# Antibody Fv variants against bacterial ribosomal protein uS9

The target is bacterial small ribosomal subunit protein uS9: MIQESVATGRRKQAVSSVRLRSGNGKIDVNGKTLEQYFPLEVQRATILAPLRMLGDVNSFDLIIRVSGGGVQGQVIATRLGLARAVLQEKEDMKQELKAQGFLTRDPRKKERKKYGRKKARKSFQFSKR

The starting Fv, numbered sequentially along each chain: VH: EVQLVQSGAEVKKPGESLKISCKGSGYTFTNGNIGWVRQMPGKGLEWMGYIILRIDLTRYSEKFKVQVTISADKSISTAYLQWSSLKASDTAMYYCARGGNVDTGITAMDVWGQGTLVTVSS VL: DIVMTQTPLSLSVTPGQPASISCRSSQSLLDVLGLQLLHWYLQKPGQSPQLLIYEASNRFSGVPDRFSGSGSGTDFTLKISRVEAEDVGVYYCMQSLGPIYTFGQGTKVEIK

The predicted pose of the binder on its target:
Amino acid sequence: MIQESVATGRRKQAVSSVRLRSGNGKIDVNGKTLEQYFPLEVQRATILAPLRMLGDVNSFDLIIRVSGGGVQGQVIATRLGLARAVLQEKEDMKQELKAQGFLTRDPRKKERKKYGRKKARKSFQFSKR
Amino acid sequence: EVQLVQSGAEVKKPGESLKISCKGSGYTFTNGNIGWVRQMPGKGLEWMGYIILRIDLTRYSEKFKVQVTISADKSISTAYLQWSSLKASDTAMYYCARGGNVDTGITAMDVWGQGTLVTVSS
Amino acid sequence: DIVMTQTPLSLSVTPGQPASISCRSSQSLLDVLGLQLLHWYLQKPGQSPQLLIYEASNRFSGVPDRFSGSGSGTDFTLKISRVEAEDVGVYYCMQSLGPIYTFGQGTKVEIK
């Protein structure tokens, strides 16, 4: 039985509705694949960071409807929406999501993360924009 | 120091129930998944399924979906593989393995238990 | 399910000689983060499987540098540059793209 969590993230003029469910790693962004809509690997790693905290990104399907703003605003809005959807599935992750800055529209947490000692999988190699 | 320690060998009769265990130590148990792998005598490895411990999400290979139950008790860092009614064809070695660990960033099953031999004979 | 096909299934090698094992998947193993989710394991006689290579080409900690992995998409190769006596066992490839993981059939490596 597939459960679905739906949440919205906003960043400036960007709004992203994120639907999260267990699945096969299929990600739809406005009818396109994640790579088609967000062609840079750093964009995709940024968006999926909240899901990597679960340890298996490829076990979930995402349906993302994003509009407004610029591409970077849409990336951050989508990350926030995904983090909120994860929180609906697992409320006890709130502190971890908050510590990573995934529950805020403010990018200051992202700059602080750059100086942190948190071990990062492939995301460290893709931190360039 | 990271270890997975499995429960001891079992000898059972067809129709009996069984629950074998896999205890993790030396790492944060919920930061990854625990998978179960069957190896029948003289045969290759078969992935049975796993549990993503953070969210209690279980996945099963279609072959094993109705035959076994995967579960965990996070308070004692222990995962389980359970049969409600064993068959002679369940005779095999069963391994647990840690995978998808967020602390290491390694997606593979990097730490394995020693195995639990289950013998089911009529 | 993603089918994993290994060749050869059995390999007899003179010590000091190279060995090569092929693994082919029924679909691409590239994930959304750009990782090749193909892994290599060795099961020595009487032992649990042990990780050799993860994500196509990364040697796991403690694995000798005579082991190397390469490939992408659907075609992957494990190479042993100079086979030693302790390399005897069954080698498996495994995909973790999922959500259902699968192993190849195994390649038994023996010393002549």

All structures and binding effects here are computed predictions, not measurements.

## Light CDR1 and the heavy-chain loops

Trial 1 is light L33N, and the complex is predicted to be far looser than with the starting design, our initial reference. Light Leu33 rests against target Leu48 and Arg52, whereas the Asn variant cannot be placed reliably on the target. The site probably needs a nonpolar surface that a small amide cannot supply. Leu stays.

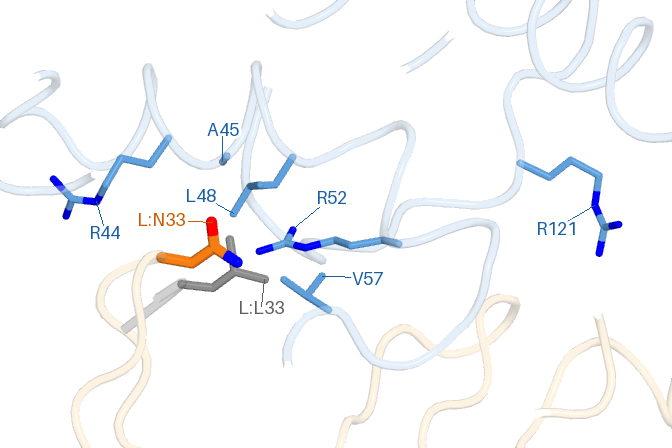
Light L33N, with the old side chain in gray, the new one in orange, and target residues including Arg44, Ala45, Leu48 and Arg52 in blue. These views use one predicted model apiece and draw its polar contacts as dashes; only those that persist from model to model count as bonds in the text.

With heavy R54T in trial 2, the Fv is expected to bind much worse. Heavy Arg54 lies against target Leu54 and Met93 and forms a salt bridge with target Glu96. No dependable pose emerges for Thr, which presumably lacks both the reach and the charge for this job. The reference keeps Arg.

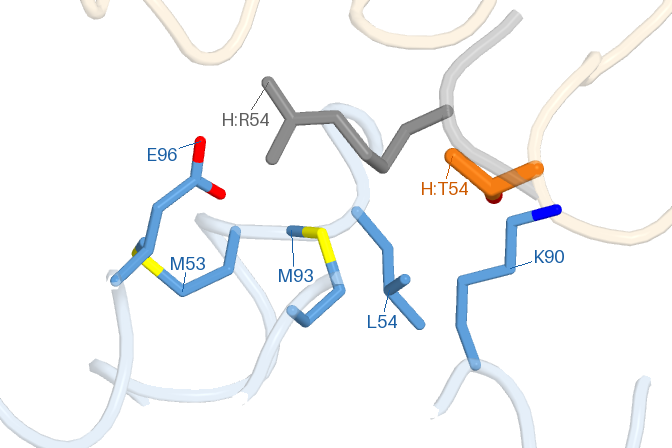
Heavy R54T, shown with target Met53, Leu54, Lys90, Met93 and Glu96.

In trial 3, heavy I106L makes for a worse predicted binder and is dropped. Neither side chain holds a steady target contact, yet the pose moves. Light Leu33 trades target Arg52 for Ala45, heavy Arg54 hydrogen-bonds to the backbone of target Met53, and heavy Leu57 meets target Met1. The effect may be indirect, with the different branching altering the shape of heavy CDR3.

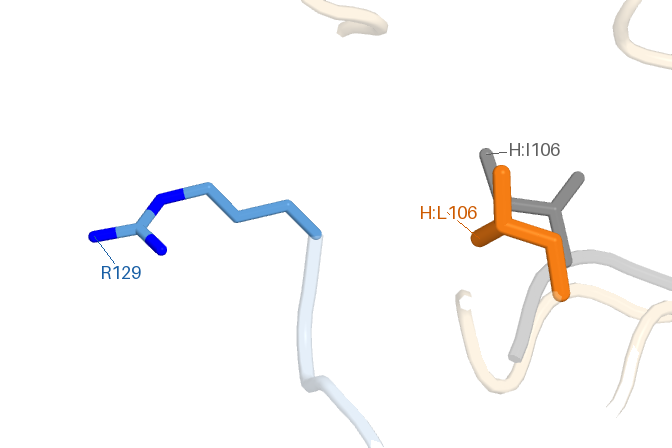
Heavy I106L, shown with target Arg129.

The modelled complex with heavy I52M, trial 4, is about as tight as the reference. Heavy Ile52 touches target Asp56, and the longer Met also reaches target Ser59 and Phe60. The extra contact brings no evident benefit, perhaps because ordering a flexible side chain has its own cost. Ile stays.

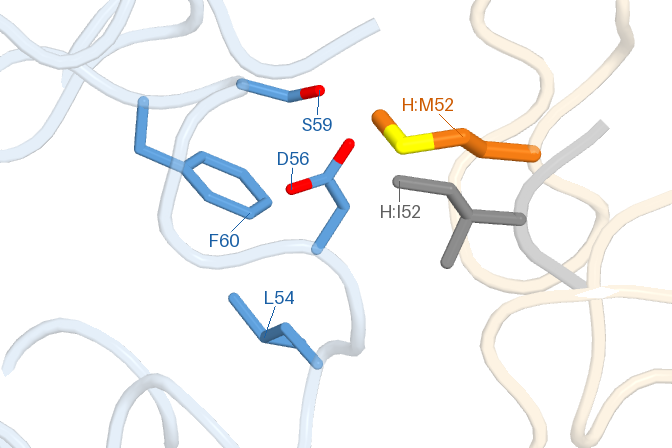
Heavy I52M, shown with target Leu54, Asp56, Ser59 and Phe60.

With heavy G100I in trial 5, the Fv is predicted to bind far worse. Heavy Gly100 only grazes target Gly55, and the Ile variant has no trustworthy pose. There may be no room for a branched side chain, or the loop may need a backbone conformation that Gly adopts more easily. Gly is retained.

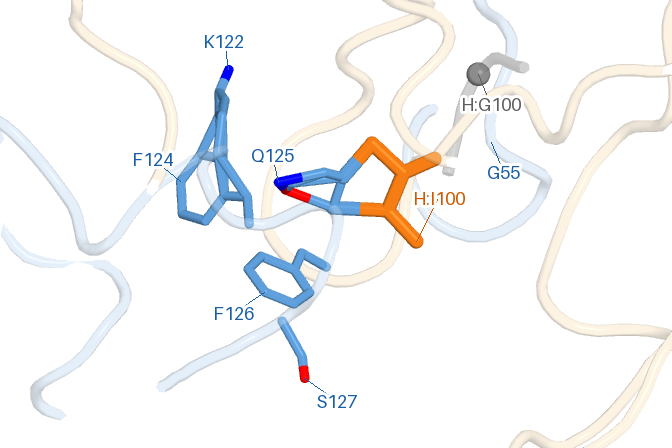
Heavy G100I, shown with target residues including Gly55, Phe124, Gln125 and Phe126.

## Light CDR3 and heavy CDR2

In trial 6, light Y101R makes for a better predicted binder and becomes the reference. Light Tyr101 hydrogen-bonds to target Asp56, and Arg turns that into a salt bridge. Pairing the carboxylate with a positive charge is the likeliest explanation. Elsewhere, heavy Ile52 gains target Phe60, light Leu33 gains target Ala45, and light Val32 exchanges target Ile27 for Leu34.

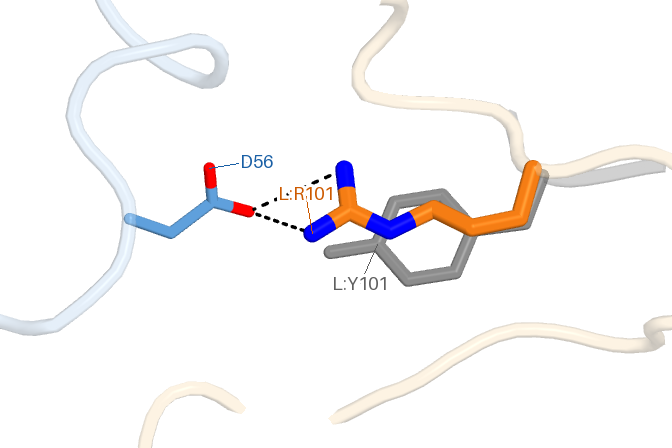
Light Y101R, shown with target Asp56.

Trial 7 puts heavy R54N on this new reference, and the complex is expected to be far looser. Here heavy Arg54 contacts target Met93 and pairs with target Glu96, while the Asn variant yields no reliable arrangement. Like Thr, Asn is short and neutral, which suggests that polarity alone is not enough. Arg stays.

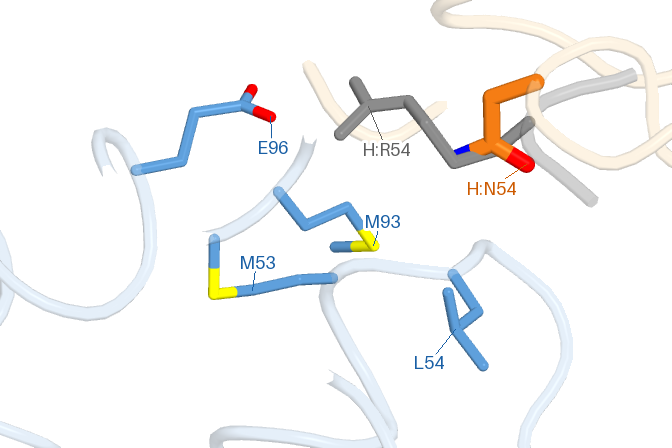
Heavy R54N laid onto the earlier design's pose, with target Met53, Leu54, Met93 and Glu96.

With light L97R in trial 8, the Fv is predicted to bind better. Light Leu97 hydrogen-bonds to target Asn58 through its own backbone, whereas Arg uses its side chain. A long hydrogen-bond donor seems to suit this polar spot better than a hydrocarbon does. The reference now carries light L97R/Y101R.

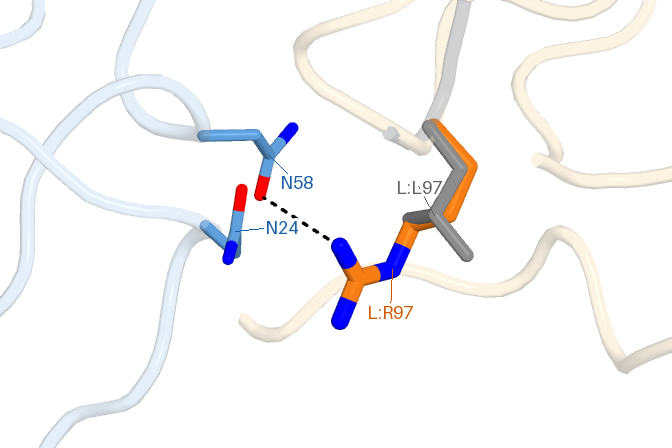
Light L97R, shown with target Asn24 and Asn58.

In trial 9, heavy R59F leaves predicted binding about unchanged and is not adopted. Heavy Arg59 hydrogen-bonds to target Asn24 and the backbones of target Gly23 and Ser59. Phe instead leans on target Ser22 and Ser59 in a shifted pose. Hydrogen bonds to the backbones of target Met53 and Leu54 appear, as does a contact between light Asp31 and target Asn58, while heavy Arg54, light Val32 and light Leu33 each lose some packing. The gains and losses may simply cancel.

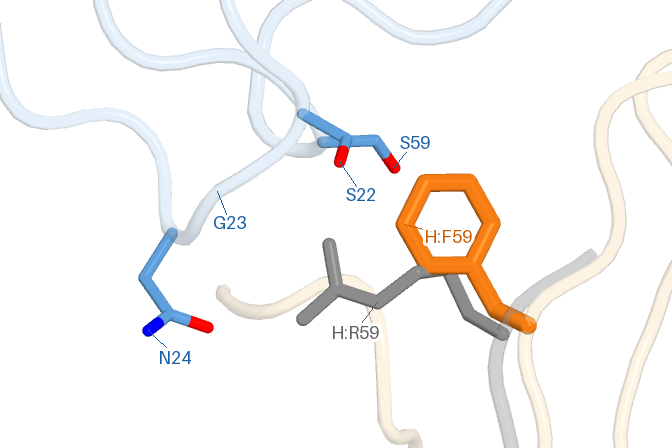
Heavy R59F, shown with target Ser22, Gly23, Asn24 and Ser59.

## The CDR3 loops of both chains

The modelled complex with light P99H, trial 10, is looser than the reference. Light Pro99 sits against target Asn24 and Ser59. His keeps the Asn24 contact and adds a hydrogen bond there, but gives up Ser59, and light Val32 loses target Glu35. The compact fit of Pro, or its restraint on the loop, may be worth more than the new bond. Pro stays.

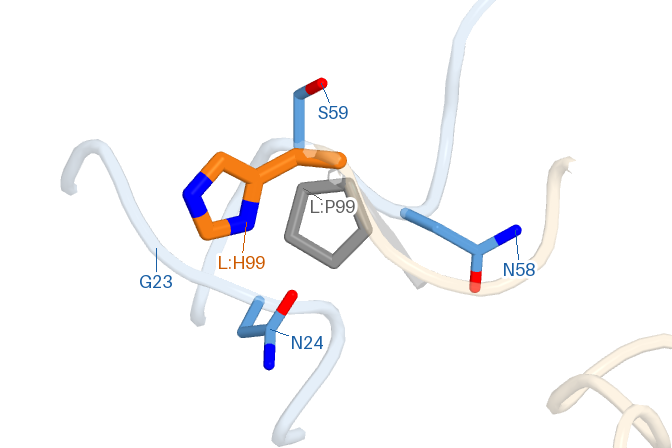
Light P99H, shown with target Gly23, Asn24, Asn58 and Ser59.

With heavy D103E in trial 11, the Fv is expected to bind about the same. Heavy Asp103 only brushes target Ser127 and Arg129, and Glu makes no lasting contact. Lengthening a peripheral side chain while keeping its charge apparently matters little, and the reference keeps Asp.

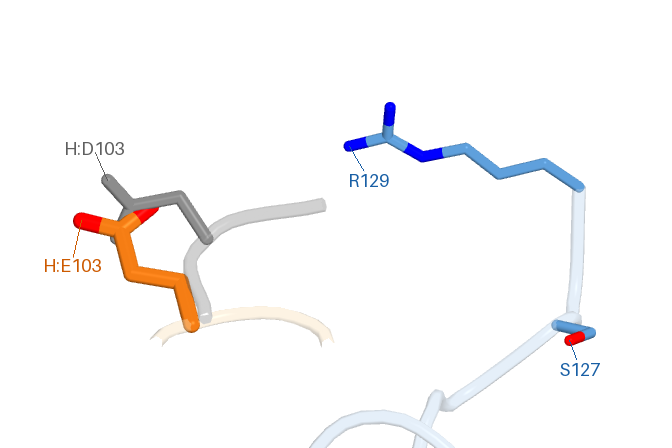
Heavy D103E, shown with target Ser127 and Arg129.

In trial 12, light R97N makes for a worse predicted binder. The side-chain hydrogen bond from light Arg97 to target Asn58 gives way to a backbone one, as seen with Leu. Light Ser96 adds its own backbone bond to that residue, and light Val32 loses target Glu35. Since both Leu and Asn trail Arg, the advantage probably lies in reach or positive charge. Arg is kept.

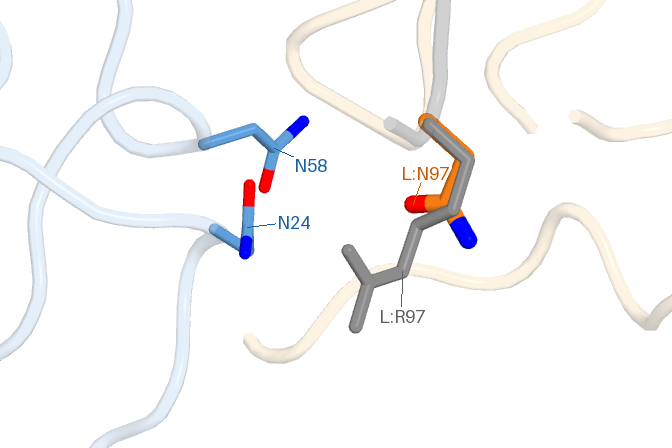
Light R97N, shown with target Asn24 and Asn58.

## Around target Asp56, Asn24 and Glu96

Trial 13 is heavy Y50R, and the complex is predicted to be about as tight as the reference. Heavy Tyr50 lies against target Asp56 and hydrogen-bonds to it and to target Ser59. Arg keeps the Ser59 bond and forms a salt bridge with Asp56. Nearby, bonds to the backbones of target Met53 and Leu54 appear, but heavy Arg54 loses target Leu54 and heavy Arg59 loses target Ser59. Light Arg101 already pairs with target Asp56, so another positive charge may add little. Tyr stays.

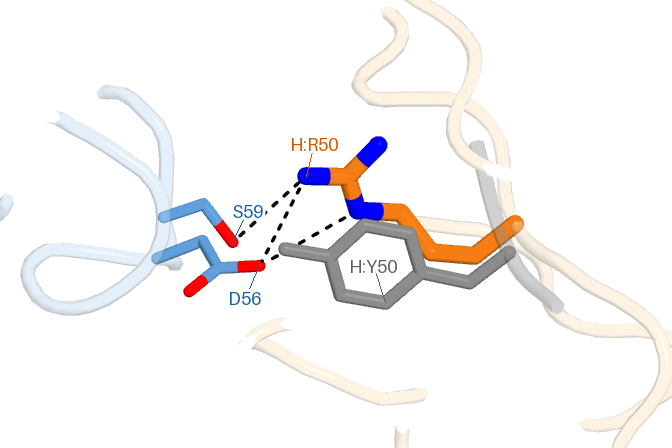
Heavy Y50R, shown with target Asp56 and Ser59.

With light G98K in trial 14, the Fv is expected to bind better, and the replacement joins the reference. Light Gly98 has no stable target contact, whereas Lys hydrogen-bonds to the backbone of target Asn24. Neighboring light Pro99 also gains target Asn58. The long side chain seems to reach an available carbonyl without sacrificing existing contacts.

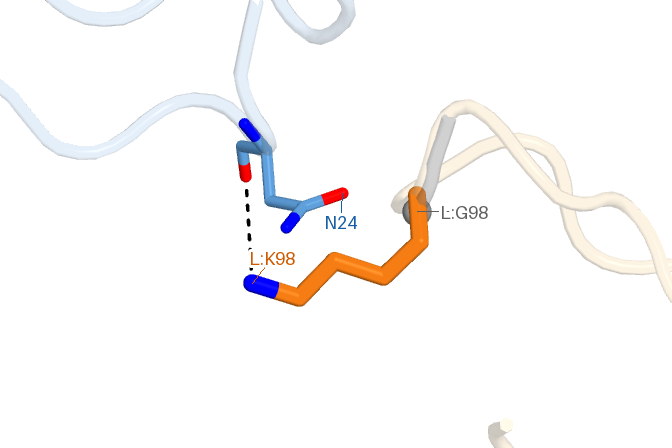
Light G98K, shown with target Asn24.

In trial 15, heavy R54N on the updated reference makes for a far worse predicted binder and is rejected. Asn still touches target Leu54 and bonds to the backbone of target Met53, but the contact with target Met93 and the salt bridge to target Glu96 are gone. The pose shifts, and light Val32 leaves target Glu35. This supports the inference that the position needs length, charge or both.

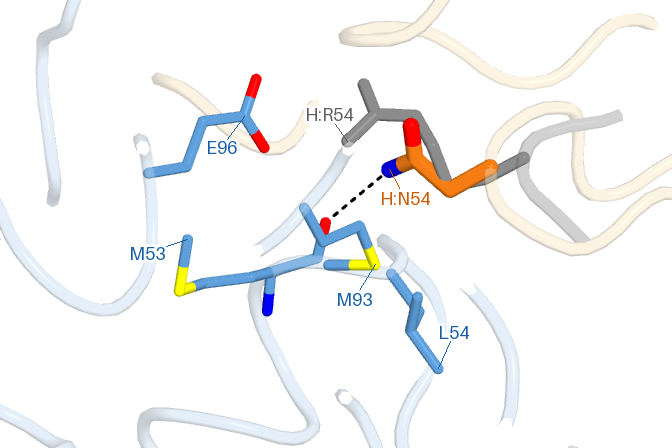
Heavy R54N, shown with target Met53, Leu54, Met93 and Glu96.

## The interface as a whole

The best design overall carries light L97R/G98K/Y101R and is predicted to bind far better than the start: VH: EVQLVQSGAEVKKPGESLKISCKGSGYTFTNGNIGWVRQMPGKGLEWMGYIILRIDLTRYSEKFKVQVTISADKSISTAYLQWSSLKASDTAMYYCARGGNVDTGITAMDVWGQGTLVTVSS VL: DIVMTQTPLSLSVTPGQPASISCRSSQSLLDVLGLQLLHWYLQKPGQSPQLLIYEASNRFSGVPDRFSGSGSGTDFTLKISRVEAEDVGVYYCMQSRKPIRTFGQGTKVEIK

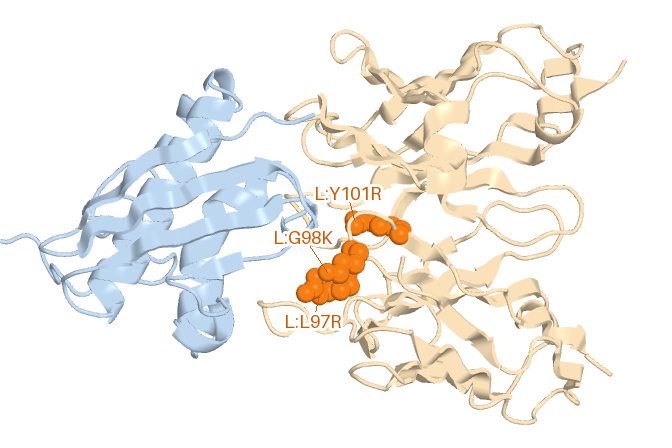
The final complex, with the target in pale blue, the binder in pale orange, and side chains that differ from the start as orange spheres.

The predictions favor long, positive side chains in light CDR3, each with its own partner: light Arg101 for target Asp56, light Arg97 for target Asn58, and light Lys98 for the backbone of target Asn24. They strongly favor keeping heavy Arg54 against target Met93 and Glu96, and nonpolar light Leu33 on the target helix around Leu48.

In the modelled complex, heavy Ile52, Ile55 and Leu57 also form a nonpolar patch on target Phe60, and heavy Asp56 pairs with target Lys90, though of these only heavy position 52 is tested. It tolerates Met, just as heavy positions 50, 59 and 103 tolerate Arg, Phe and Glu respectively, with no predicted gain.

The predictions disfavor short neutral residues at heavy 54, Asn at light 33 or 97, and replacements that may disturb loop shape, namely heavy G100I, heavy I106L and light P99H. They suggest weighing any new contact against what it displaces, and not assuming a residue is free to change just because it hardly meets the target.